# Self-Test: Reading a Minibinder Interface on a Helix-Turn-Helix Protein

The target is a bacterial helix-turn-helix domain protein, a member of a family best known for binding DNA. The binder is a minibinder of three helices. In each section below, mutations are made to the baseline, meaning the best design so far. Predict the outcome, then read on.

All structures and outcomes here are computed: complexes are predicted and then judged at the binding interface, and nothing has been measured. Whether any of these designs really binds is unknown.

Target sequence: MTTHRKRTNTDVRAEKDALYADLERGALTLGQATRRMRKIIGVSQAEYATQILKIYPRVLMAIENDRGNPTLETLEKVAKPFGLKVAFVREKPETREGEQ

Starting binder sequence: QSIFERIFEAIQNASPEELKEFKKYFEKLLEELEAAEEKGHDSDKIKRLKRYLEALLALIDIILDIKEEEEEEEEEQQ

This is the structural model for those sequences.
């Protein structure tokens, strides 16, 4: 009996939606989000950097570890495959005091 | 520039119709590689090609899903 499970379109969509939800909650650093993106695609750091992002592998490694000083252009490359952009977000409190 | 680099770039620039055609082709190729593996053709090259095809399919699914969401948002605003 084969136990190997092939990844499906539904699995990839669910992982993308979970990533987006975590981003909206502010739950991920840039490095954590970048690693999640790579894991959803299912490739190594070298493969993702060279084949998809067109950046040096060491730059991707630094970003995933929340280190280095990537340029805005580099971050835009990281964001693009998942339809994201680089912008400021307001830090949101958990409570909504104006909801009366 | 490797062949896979060109394919990944093409996928990112492709229309939804082209992406659906790429998906069918890559799914068929993946099935053929899996069949070869089951028949005992177990090479590192086959395993590497399978990983690349799975990554291509995942990228296609992500892009198609994003484009469908954008289409739905535009229709709701009209």
């Amino acid at each position: 009996m084969t136990t190997h499970r092939k990844r499906t379109n539904t699995d990839v969509r669910a992982e993308k939606d979970a990533l987006y939800a975590d981003l909206e909650r502010g739950a991920l650093t840039l490095g954590q989000a970048t690693r999640r993106m790579r894991k959803i695609i299912g490739v190594s750091q070298a493969e993702y950097a060279t084949q998809i992002l067109k950046i040096y592998p060491r730059v991707l490694m630094a970003i995933e570890n929340d280190r280095g000083n990537p340029t805005l252009e580099t971050l835009e490359k990281v964001a693009k495959p998942f339809g994201l952009k680089v912008a400021f977000v307001r830090e949101k409190p958990e409570t909504r005091e104006g909801e009366q | 520039q490797s062949i896979f680099e060109r394919i990944f770039e093409a996928i990112q620039n492709a229309s939804p119709e082209e992406l659906k055609e790429f998906k069918k082709y890559f799914e068929k190729l993946l099935e053929e590689l899996e069949a070869a593996e089951e028949k005992g053709h177990d090479s590192d090259k086959i395993k590497r090609l399978k990983r690349y095809l799975e990554a291509l399919l995942a990228l296609i699914d992500i892009i198609l899903d994003i484009k469908e969401e954008e289409e739905e948002e535009e229709e709701e605003q009209q």

In the starting design, binder helix 3 makes most of the contacts. Its A58 and I62 pack against target V12 and I41, L59 packs against I41, and I62 also reaches target F82, as does I66. Nearby, D61 hydrogen-bonds to target N9, D65 forms salt bridges with target R13 and K16, and E69 pairs with K16 too. Toward the other end of the helix, Y52 packs against target E47. Binder helix 1 places F8 on target Q51 and I52, E5 on Q51, and E9 in a salt bridge with K54. Helix 2 adds L30 and E34, both at target K6.

## 1. L59M, I66D, E69F

All three mutations fall in helix 3. One swaps leucine for methionine, one turns an isoleucine into an acid, and one turns an acid into phenylalanine. How does the mutant compare with the baseline?

Result: The mutant ranks far lower, so the baseline stays as it is. M59 still packs on target I41 and adds I52. D66 gives up the packing on target F82 that I66 had, and forms a salt bridge with target K16 instead. E69 had held K16, but F69 finds no lasting partner. A likely reason is that an acid cannot replace a greasy side chain against F82, though the three mutations are not separated.

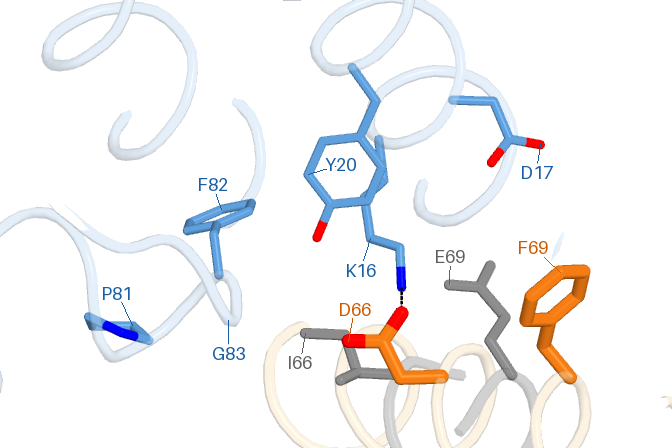
Close-up of I66D and E69F, with the old side chains in gray, the new ones in orange and target residues including K16, P81 and F82 in blue. Dashes in these pictures mark polar contacts in a single prediction; the text follows the consensus of the predictions, so the two can differ.

## 2. F8R, L30D, E31D

F8R puts a positive charge into helix 1, while L30D and E31D leave two neighboring aspartates in helix 2. What happens to predicted binding?

Result: Predicted binding is far weaker, and none of these mutations is kept. The two aspartates do form salt bridges with target K6, where L30 had packed and E31 had touched nothing. R8 keeps some packing on target I52 and hydrogen-bonds to its backbone, but loses Q51 and sits close to target K54. Binder E5 also lets go of Q51. The repulsion between R8 and K54, both positive, may outweigh the gains at K6.

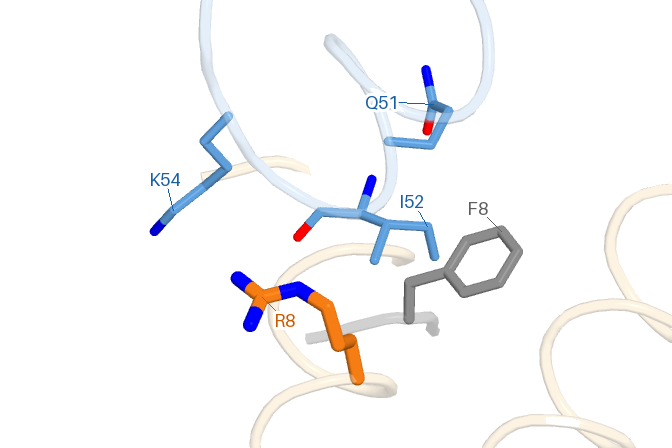
Close-up of F8R with target residues Q51, I52 and K54.

## 3. S2A, E31W, A58G

S2A trims a side chain in the loop before helix 1, E31W places a large aromatic in helix 2, and A58G removes a methyl group from helix 3. Better or worse?

Result: Far worse, by prediction, and the baseline is unchanged. A58 had packed on target V12 and I41, whereas G58 only grazes V12. Next to it, L59 loses I41. W31 makes no lasting contact with the target, and neither does A2, which gives up only a slight touch on Q51. Glycine has no side chain to pack with, which probably hurts at position 58, but the mutant does not isolate that change.

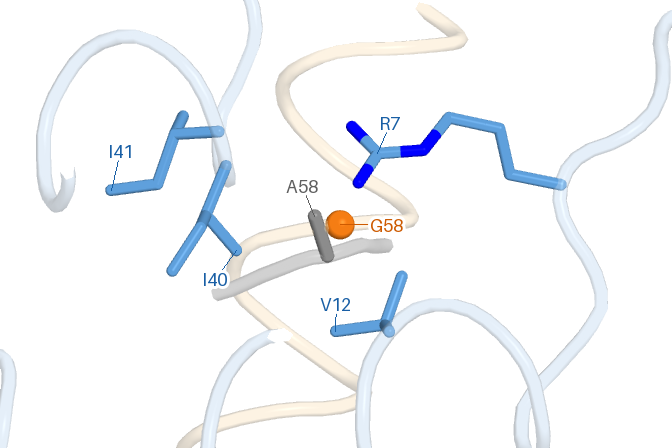
Close-up of A58G with target residues R7, V12, I40 and I41.

## 4. F8Y, A14G, I66V

Two of these mutations are conservative: F8Y adds a hydroxyl in helix 1, and I66V shortens a side chain in helix 3. The third, A14G, lies in a loop. Does the mutant beat the baseline?

Result: It does. The mutant ranks higher and becomes the new baseline, carrying all three mutations forward. Y8 still packs on target I52 and now meets I41 in place of Q51. V66 keeps its place against F82, and residue 14 touches nothing before or after. Elsewhere, binder F4 gains Q51 and I52, and Y52 gains a hydrogen bond to Q51, while L59 loses I41. One reading is that both contact mutations preserve the character of the side chain, aromatic at 8 and greasy at 66. Which one helps is not known.

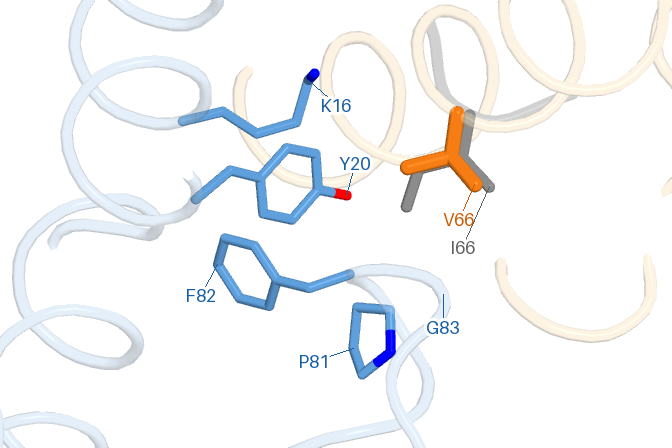
Close-up of I66V with target residues K16, Y20, P81, F82 and G83.

## 5. S2G, L30H, V66A

Here the loop serine becomes glycine, a helix 2 leucine becomes histidine, and V66 in helix 3 shrinks to alanine. What is the expected effect on affinity?

Result: The mutant is expected to reduce affinity sharply, so the baseline holds. Each position loses its contact: S2 its hydrogen bond to target Q51, L30 its packing on K6, and V66 its packing on F82. A66 merely brushes K16, and E69 drops its salt bridge with that same lysine. Alanine is probably too small to fill the space against F82, though the other losses may matter as much.

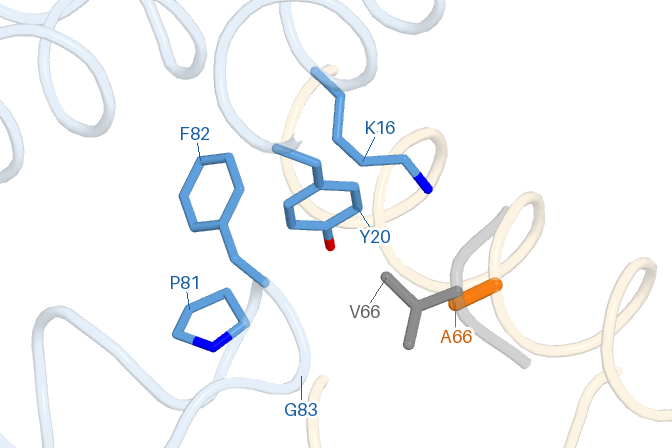
Close-up of V66A with target residues K16, Y20, P81, F82 and G83.

## 6. Y52K, I63V, E69P

All three mutations are in helix 3: an aromatic becomes a lysine, an isoleucine loses a carbon, and an acid becomes proline. Where does the mutant rank?

Result: It ranks lower than the baseline, which is kept. K52 retains the hydrogen bond to target Q51 but not the packing on E47. V63 hardly reaches P81, where I63 had packed. P69 has no contact, so the salt bridge with K16 is gone, and binder F4 loses both Q51 and I52. At target K54, E9 gains a salt bridge while E5 loses one. Proline carries no charge to offer K16, a plausible part of the cost, but this mutant cannot say whether Y52K helps or harms.

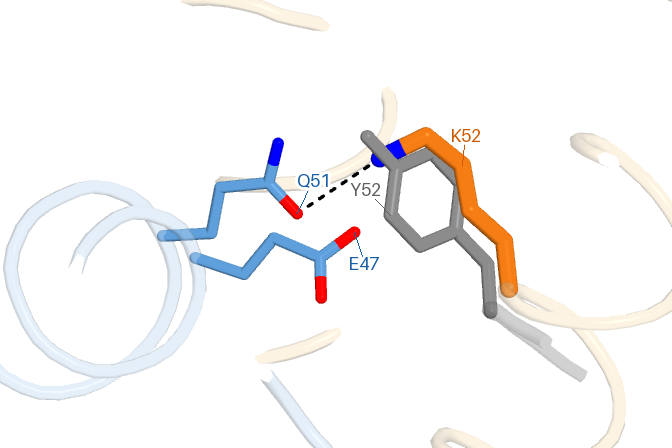
Close-up of Y52K with target residues E47 and Q51.

## 7. S2L, I63L, E69Y

S2L makes the loop residue greasy, I63L only rearranges a side chain of the same size, and E69Y trades an acid for an aromatic. Is predicted binding stronger?

Result: No, predicted binding is weaker, and the baseline stays. L63 packs on target P81 just as I63 did. L2 loses the hydrogen bond to Q51, and Y69 loses the salt bridge with K16 without finding another contact. Binder Y52 also lets go of E47 and Q51, although Y8, A58 and I62 each gain some packing. Tyrosine is uncharged at ordinary pH, so it cannot stand in for glutamate opposite K16; that may explain part of the drop.

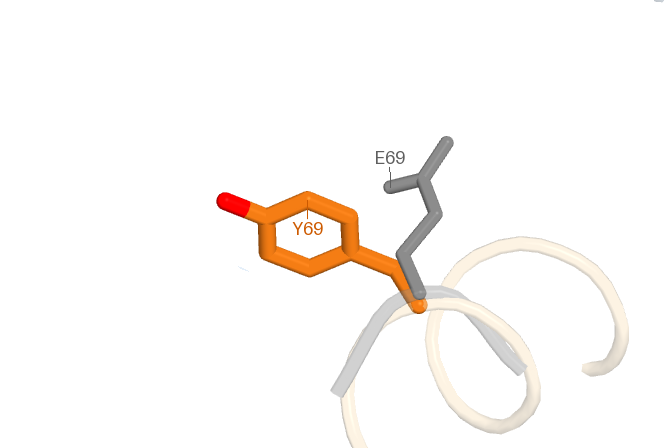
Close-up of E69Y, with the old binder laid onto the new pose; no target residue is close enough to be drawn.

## 8. F4S, N13R, R51K

F4S replaces an aromatic with a small polar residue in helix 1. N13R adds a charge near the end of that helix, and R51K keeps the charge in helix 3. What follows?

Result: A far lower rank follows, and no mutation is carried forward. F4 had packed on target Q51 and I52; S4 instead hydrogen-bonds to K54. K51 does not keep the salt bridge that binder R51 made with target E47, even though lysine is also positive. R13 adds no contact. Binder S2 and E5 lose their bonds to Q51 and K54, while Y8 gains a hydrogen bond to the backbone of K77. Serine is likely too small to replace the packing of phenylalanine, but the effects remain mixed together.

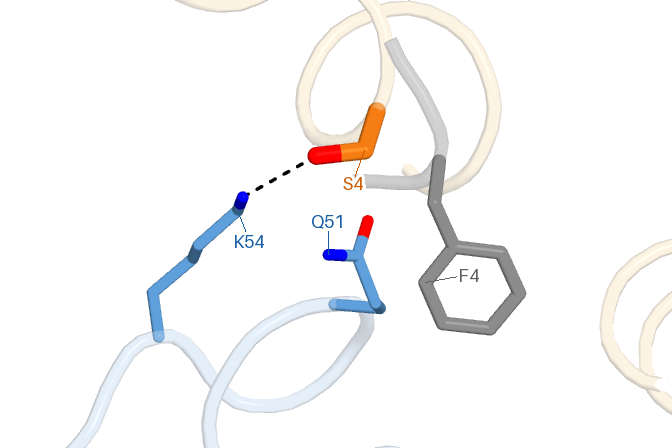
Close-up of F4S, with the old binder laid onto the new pose and target residues Q51 and K54.

## 9. L30P, I62A, I63L

A proline enters helix 2, and in helix 3 I62 is cut back to alanine while I63 becomes leucine. Does the complex hold up?

Result: Not in the prediction: the mutant ranks far lower, and the baseline remains. The model finds no reliable arrangement of the two proteins, so the new contacts cannot be read. What is at stake is clear from the baseline, where L30 packs on target K6, I62 on V12, I40 and F82, and I63 on P81. Proline tends to disrupt helices, which may contribute, but the three mutations cannot be told apart.

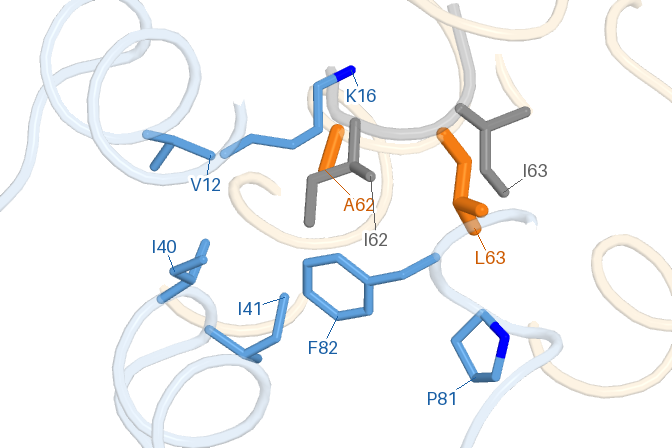
Close-up of I62A and I63L with target residues V12, K16, I40, I41, P81 and F82.

## 10. N13T, E34F, Y52K

N13T is a small polar swap in helix 1, E34F turns an acid into an aromatic in helix 2, and Y52K brings lysine to helix 3. How does this combination fare?

Result: This mutant ranks higher and becomes the baseline, with all three mutations kept. K52 now forms a salt bridge with target E47 while keeping the hydrogen bond to Q51. F34 gives up the salt bridge with K6 but packs on both H4 and K6. T13 has no contact of note. Binder E9 gains K54 and L59 regains I41, whereas S2 and F4 lose their hold on Q51, and F4 on I52 as well. Opposite charges at 52 and E47 offer a sensible explanation, yet Y52K also appeared in a lower-ranked mutant, so its own share is unproven.

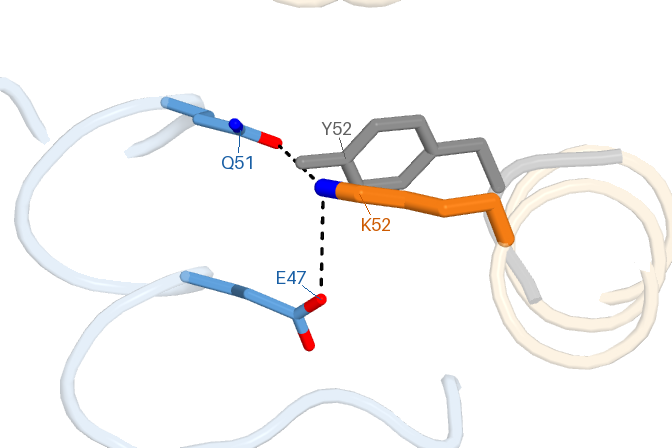
Close-up of Y52K with target residues E47 and Q51.

## 11. Y8M, E9Y, K50N

In helix 1, an aromatic becomes a flexible methionine and the acid beside it becomes tyrosine. In helix 3, K50N removes a charge. Up or down?

Result: Down. The mutant is expected to reduce affinity, and the baseline stands. M8 keeps target I52 but loses Q51, and Y9 makes no lasting contact where E9 had paired with K54. Residue 50 touches nothing either way. Binder L59 loses I41 and P81, while E27 gains a salt bridge with target R5 and L30 packs on it. Losing the negative charge opposite K54 is one probable cost.

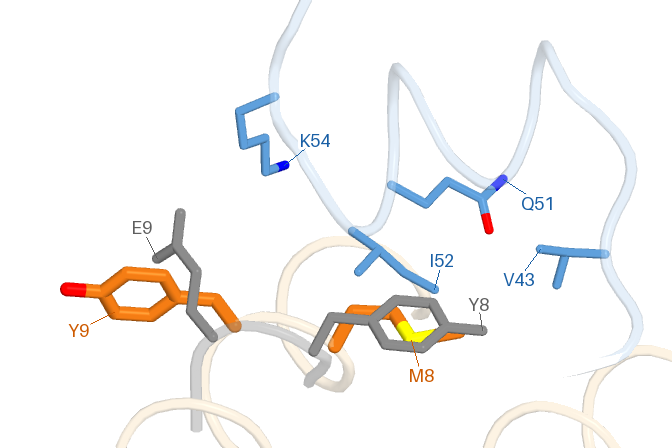
Close-up of Y8M and E9Y with target residues V43, Q51, I52 and K54.

## 12. F4H, E27R, L59Y

F4H makes a helix 1 aromatic more polar, E27R reverses a charge in helix 2, and L59Y enlarges a side chain in helix 3. What is the outcome?

Result: Predicted binding is far weaker, and the baseline is untouched. This is hard to see in the contacts at 59, since Y59 keeps target I41 and P81 and even adds I52. H4 makes only glancing contact with Q51 and K54, much as F4 did with Q51. R27, however, comes close to target K6. Repulsion between these two positive charges may contribute, but it hardly seems enough to explain so large a drop.

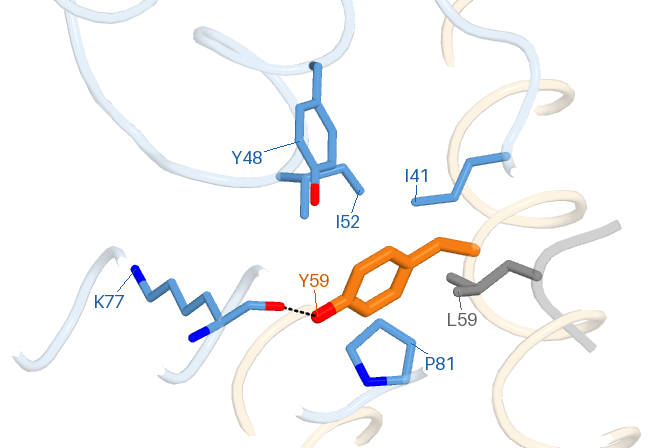
Close-up of L59Y with target residues I41, Y48, I52, K77 and P81.

## 13. E9Y, A58I, I63N

E9Y removes an acid from helix 1. In helix 3, A58I adds bulk and I63N replaces a greasy side chain with a polar one. Does the combination pay?

Result: It does not; the mutant ranks far lower and leaves the baseline in place. I58 does pack on target V12 as well as I41, but the whole pose shifts. Y9 loses K54, N63 barely meets P81, K52 loses its salt bridge with E47, D61 loses N9, and I62 trades V12 for K16. Isoleucine at 58 may be too large for the baseline pose, though the other two mutations could also have moved it.

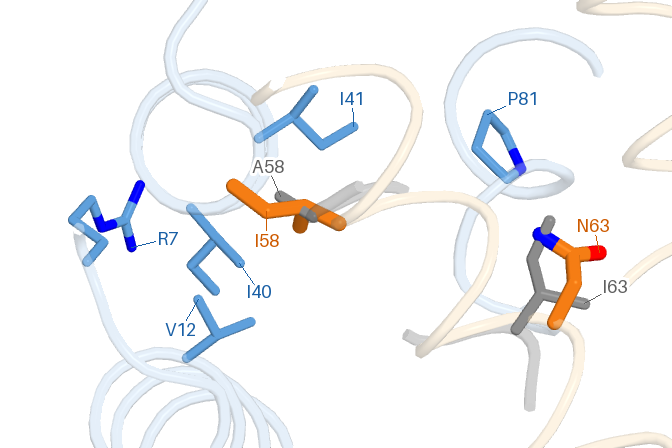
Close-up of A58I and I63N with target residues R7, V12, I40, I41 and P81.

## 14. Y8F, E54M, D61L

Y8F takes away a hydroxyl in helix 1, while E54M and D61L replace two helix 3 acids with greasy residues. Is the mutant an advance?

Result: It ranks lower, so the baseline is kept. The contacts do not show why. F8 packs on target Q51 and I52 exactly as Y8 did, M54 packs on H4 where E54 had only skimmed K6, R7 and I41, and L61 keeps N9 and adds V12. One possibility is that removing two negative charges costs something near the target's basic residues.

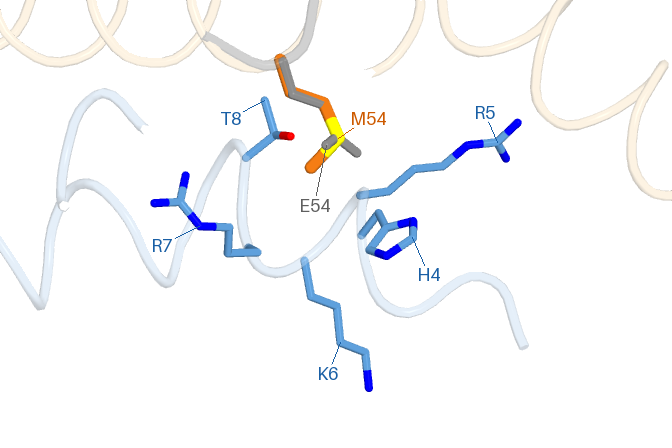
Close-up of E54M with target residues H4, R5, K6, R7 and T8.

## 15. Y8F, D65E, V66W

Y8F returns, joined in helix 3 by D65E, which lengthens an acid, and V66W, which installs the largest side chain of all. What does the prediction say?

Result: The mutant is expected to reduce affinity greatly, and the baseline holds. W66 still packs on target F82 and G83 and adds a hydrogen bond to the backbone of P81. E65 keeps its salt bridge with K16 but loses R13. Binder L59 loses I41 and P81, and I63 loses P81. Tryptophan is perhaps too bulky here and displaces its neighbors, although D65E may share the blame.

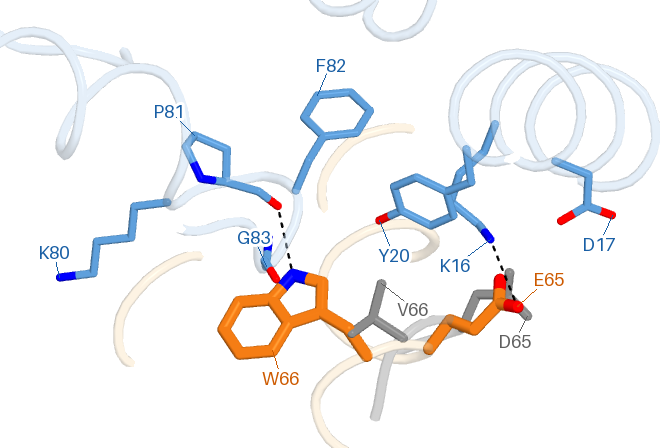
Close-up of V66W and D65E with target residues including K16, D17, P81, F82 and G83.

## 16. H41D, K50I, K52D

H41D changes the loop between helices 2 and 3. In helix 3, K50I removes a charge and K52D reverses one. Which way does the ranking move?

Result: Far down, with the baseline unchanged. K52 had a salt bridge with target E47 and a hydrogen bond to Q51; D52 has neither and sits near E47 with the same negative charge. Residues 41 and 50 touch nothing before or after, while L59 loses I41 and P81. Repulsion between D52 and E47 is the most natural explanation, even if the mutant does not test it alone.

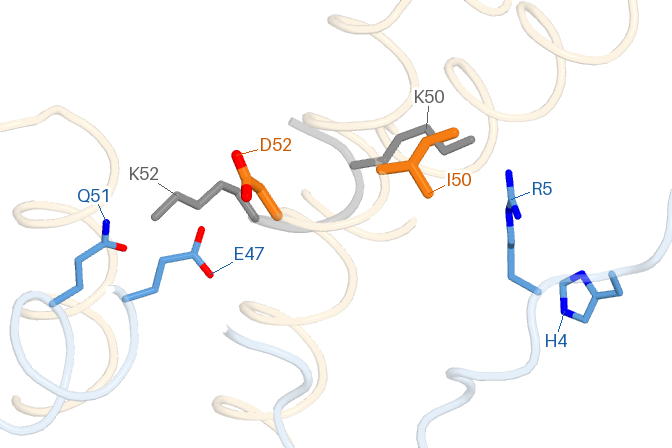
Close-up of K52D and K50I with target residues H4, R5, E47 and Q51.

## 17. E5K, I62D, V66I

E5K reverses a charge in helix 1. In helix 3, I62D exchanges a greasy side chain for an acid, and V66I restores the starting side chain. How does predicted binding respond?

Result: It is far weaker, and the baseline stays. No dependable pose emerges, so the new contacts are unknown. In the baseline, E5 packs on target Q51 and K54, I62 on V12, I40 and F82, and V66 on F82 and G83. A charged residue at 62 is poorly suited to that greasy surface, a likely but unisolated cause.

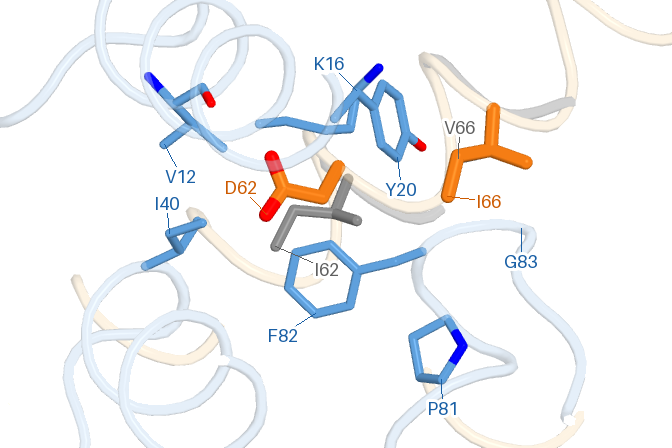
Close-up of I62D and V66I, with the variant laid onto the earlier design's pose and target residues including V12, I40, F82 and G83.

## 18. E5T, Y8M, I62P

E5T and Y8M alter two helix 1 contact residues, and I62P places a proline within helix 3. How does the mutant rank?

Result: Far lower than the baseline, which is kept. Once more the model cannot settle on a trustworthy pose. The residues replaced are E5, which packs on target Q51 and K54, Y8, which packs on Q51 and I52, and I62, which packs on V12, I40 and F82. Proline probably disturbs helix 3 where it meets the target, but the helix 1 mutations may add to the loss.

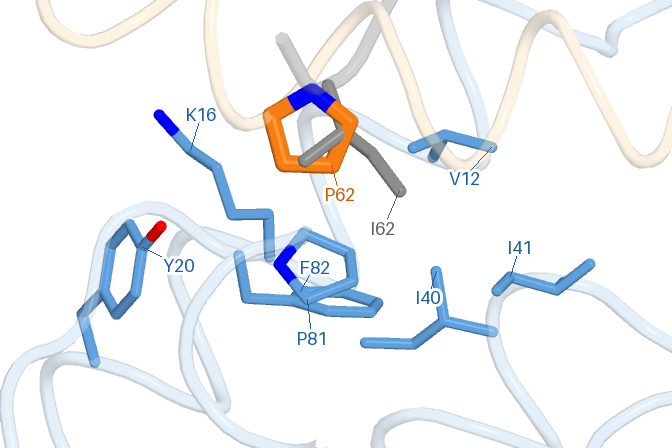
Close-up of I62P with target residues including V12, I40, I41 and F82.

## The final design

The best design is the baseline set by mutant 10. It carries F8Y, A14G, I66V, N13T, E34F and Y52K, and it ranks far higher than the starting design, with a confidently predicted interface.

Final binder sequence: QSIFERIYEAIQTGSPEELKEFKKYFEKLLEELFAAEEKGHDSDKIKRLKRKLEALLALIDIILDVKEEEEEEEEEQQ

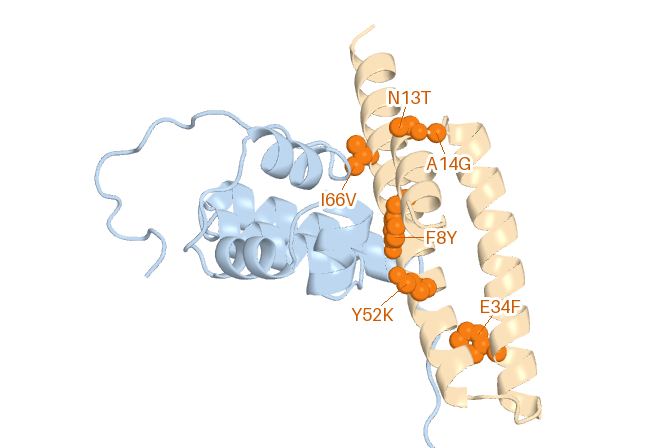
The whole final complex, with the target in pale blue, the binder in pale orange and the side chains that differ from the start as orange spheres.

## What this target wants from a binder

The predictions favor a helix 3 with a greasy face and charged residues around it. I62 is central, on target V12, I40 and F82; alanine, aspartate and proline there all came with a lost pose, always alongside other mutations. At 66, valine on F82 and G83 is the best choice seen, while aspartate, alanine and tryptophan all sat in far weaker mutants. Alanine looks like the right size at 58, since both glycine and isoleucine accompanied losses. Leucine at 59, on I41 and P81, and isoleucine at 63, on P81, are worth keeping.

Charge should complement the target. D65 suits R13 and K16, and E69 suits K16; every replacement of E69 came with a lower rank. E9 suits K54. Lysine at 52 suits E47, where aspartate would face a like charge, but lysine's own benefit is not isolated.

In helix 1, an aromatic at 8 suits Q51 and I52; arginine and methionine appeared only in weaker mutants, and the choice between tyrosine and phenylalanine is unsettled. In helix 2, phenylalanine at 34 packs on H4 and K6 in the best design. The things to avoid are acids or prolines in the greasy center, positive charges near K6 or K54, and oversized side chains where the fit is close. Because mutations were always tested together, these are leanings, not proofs.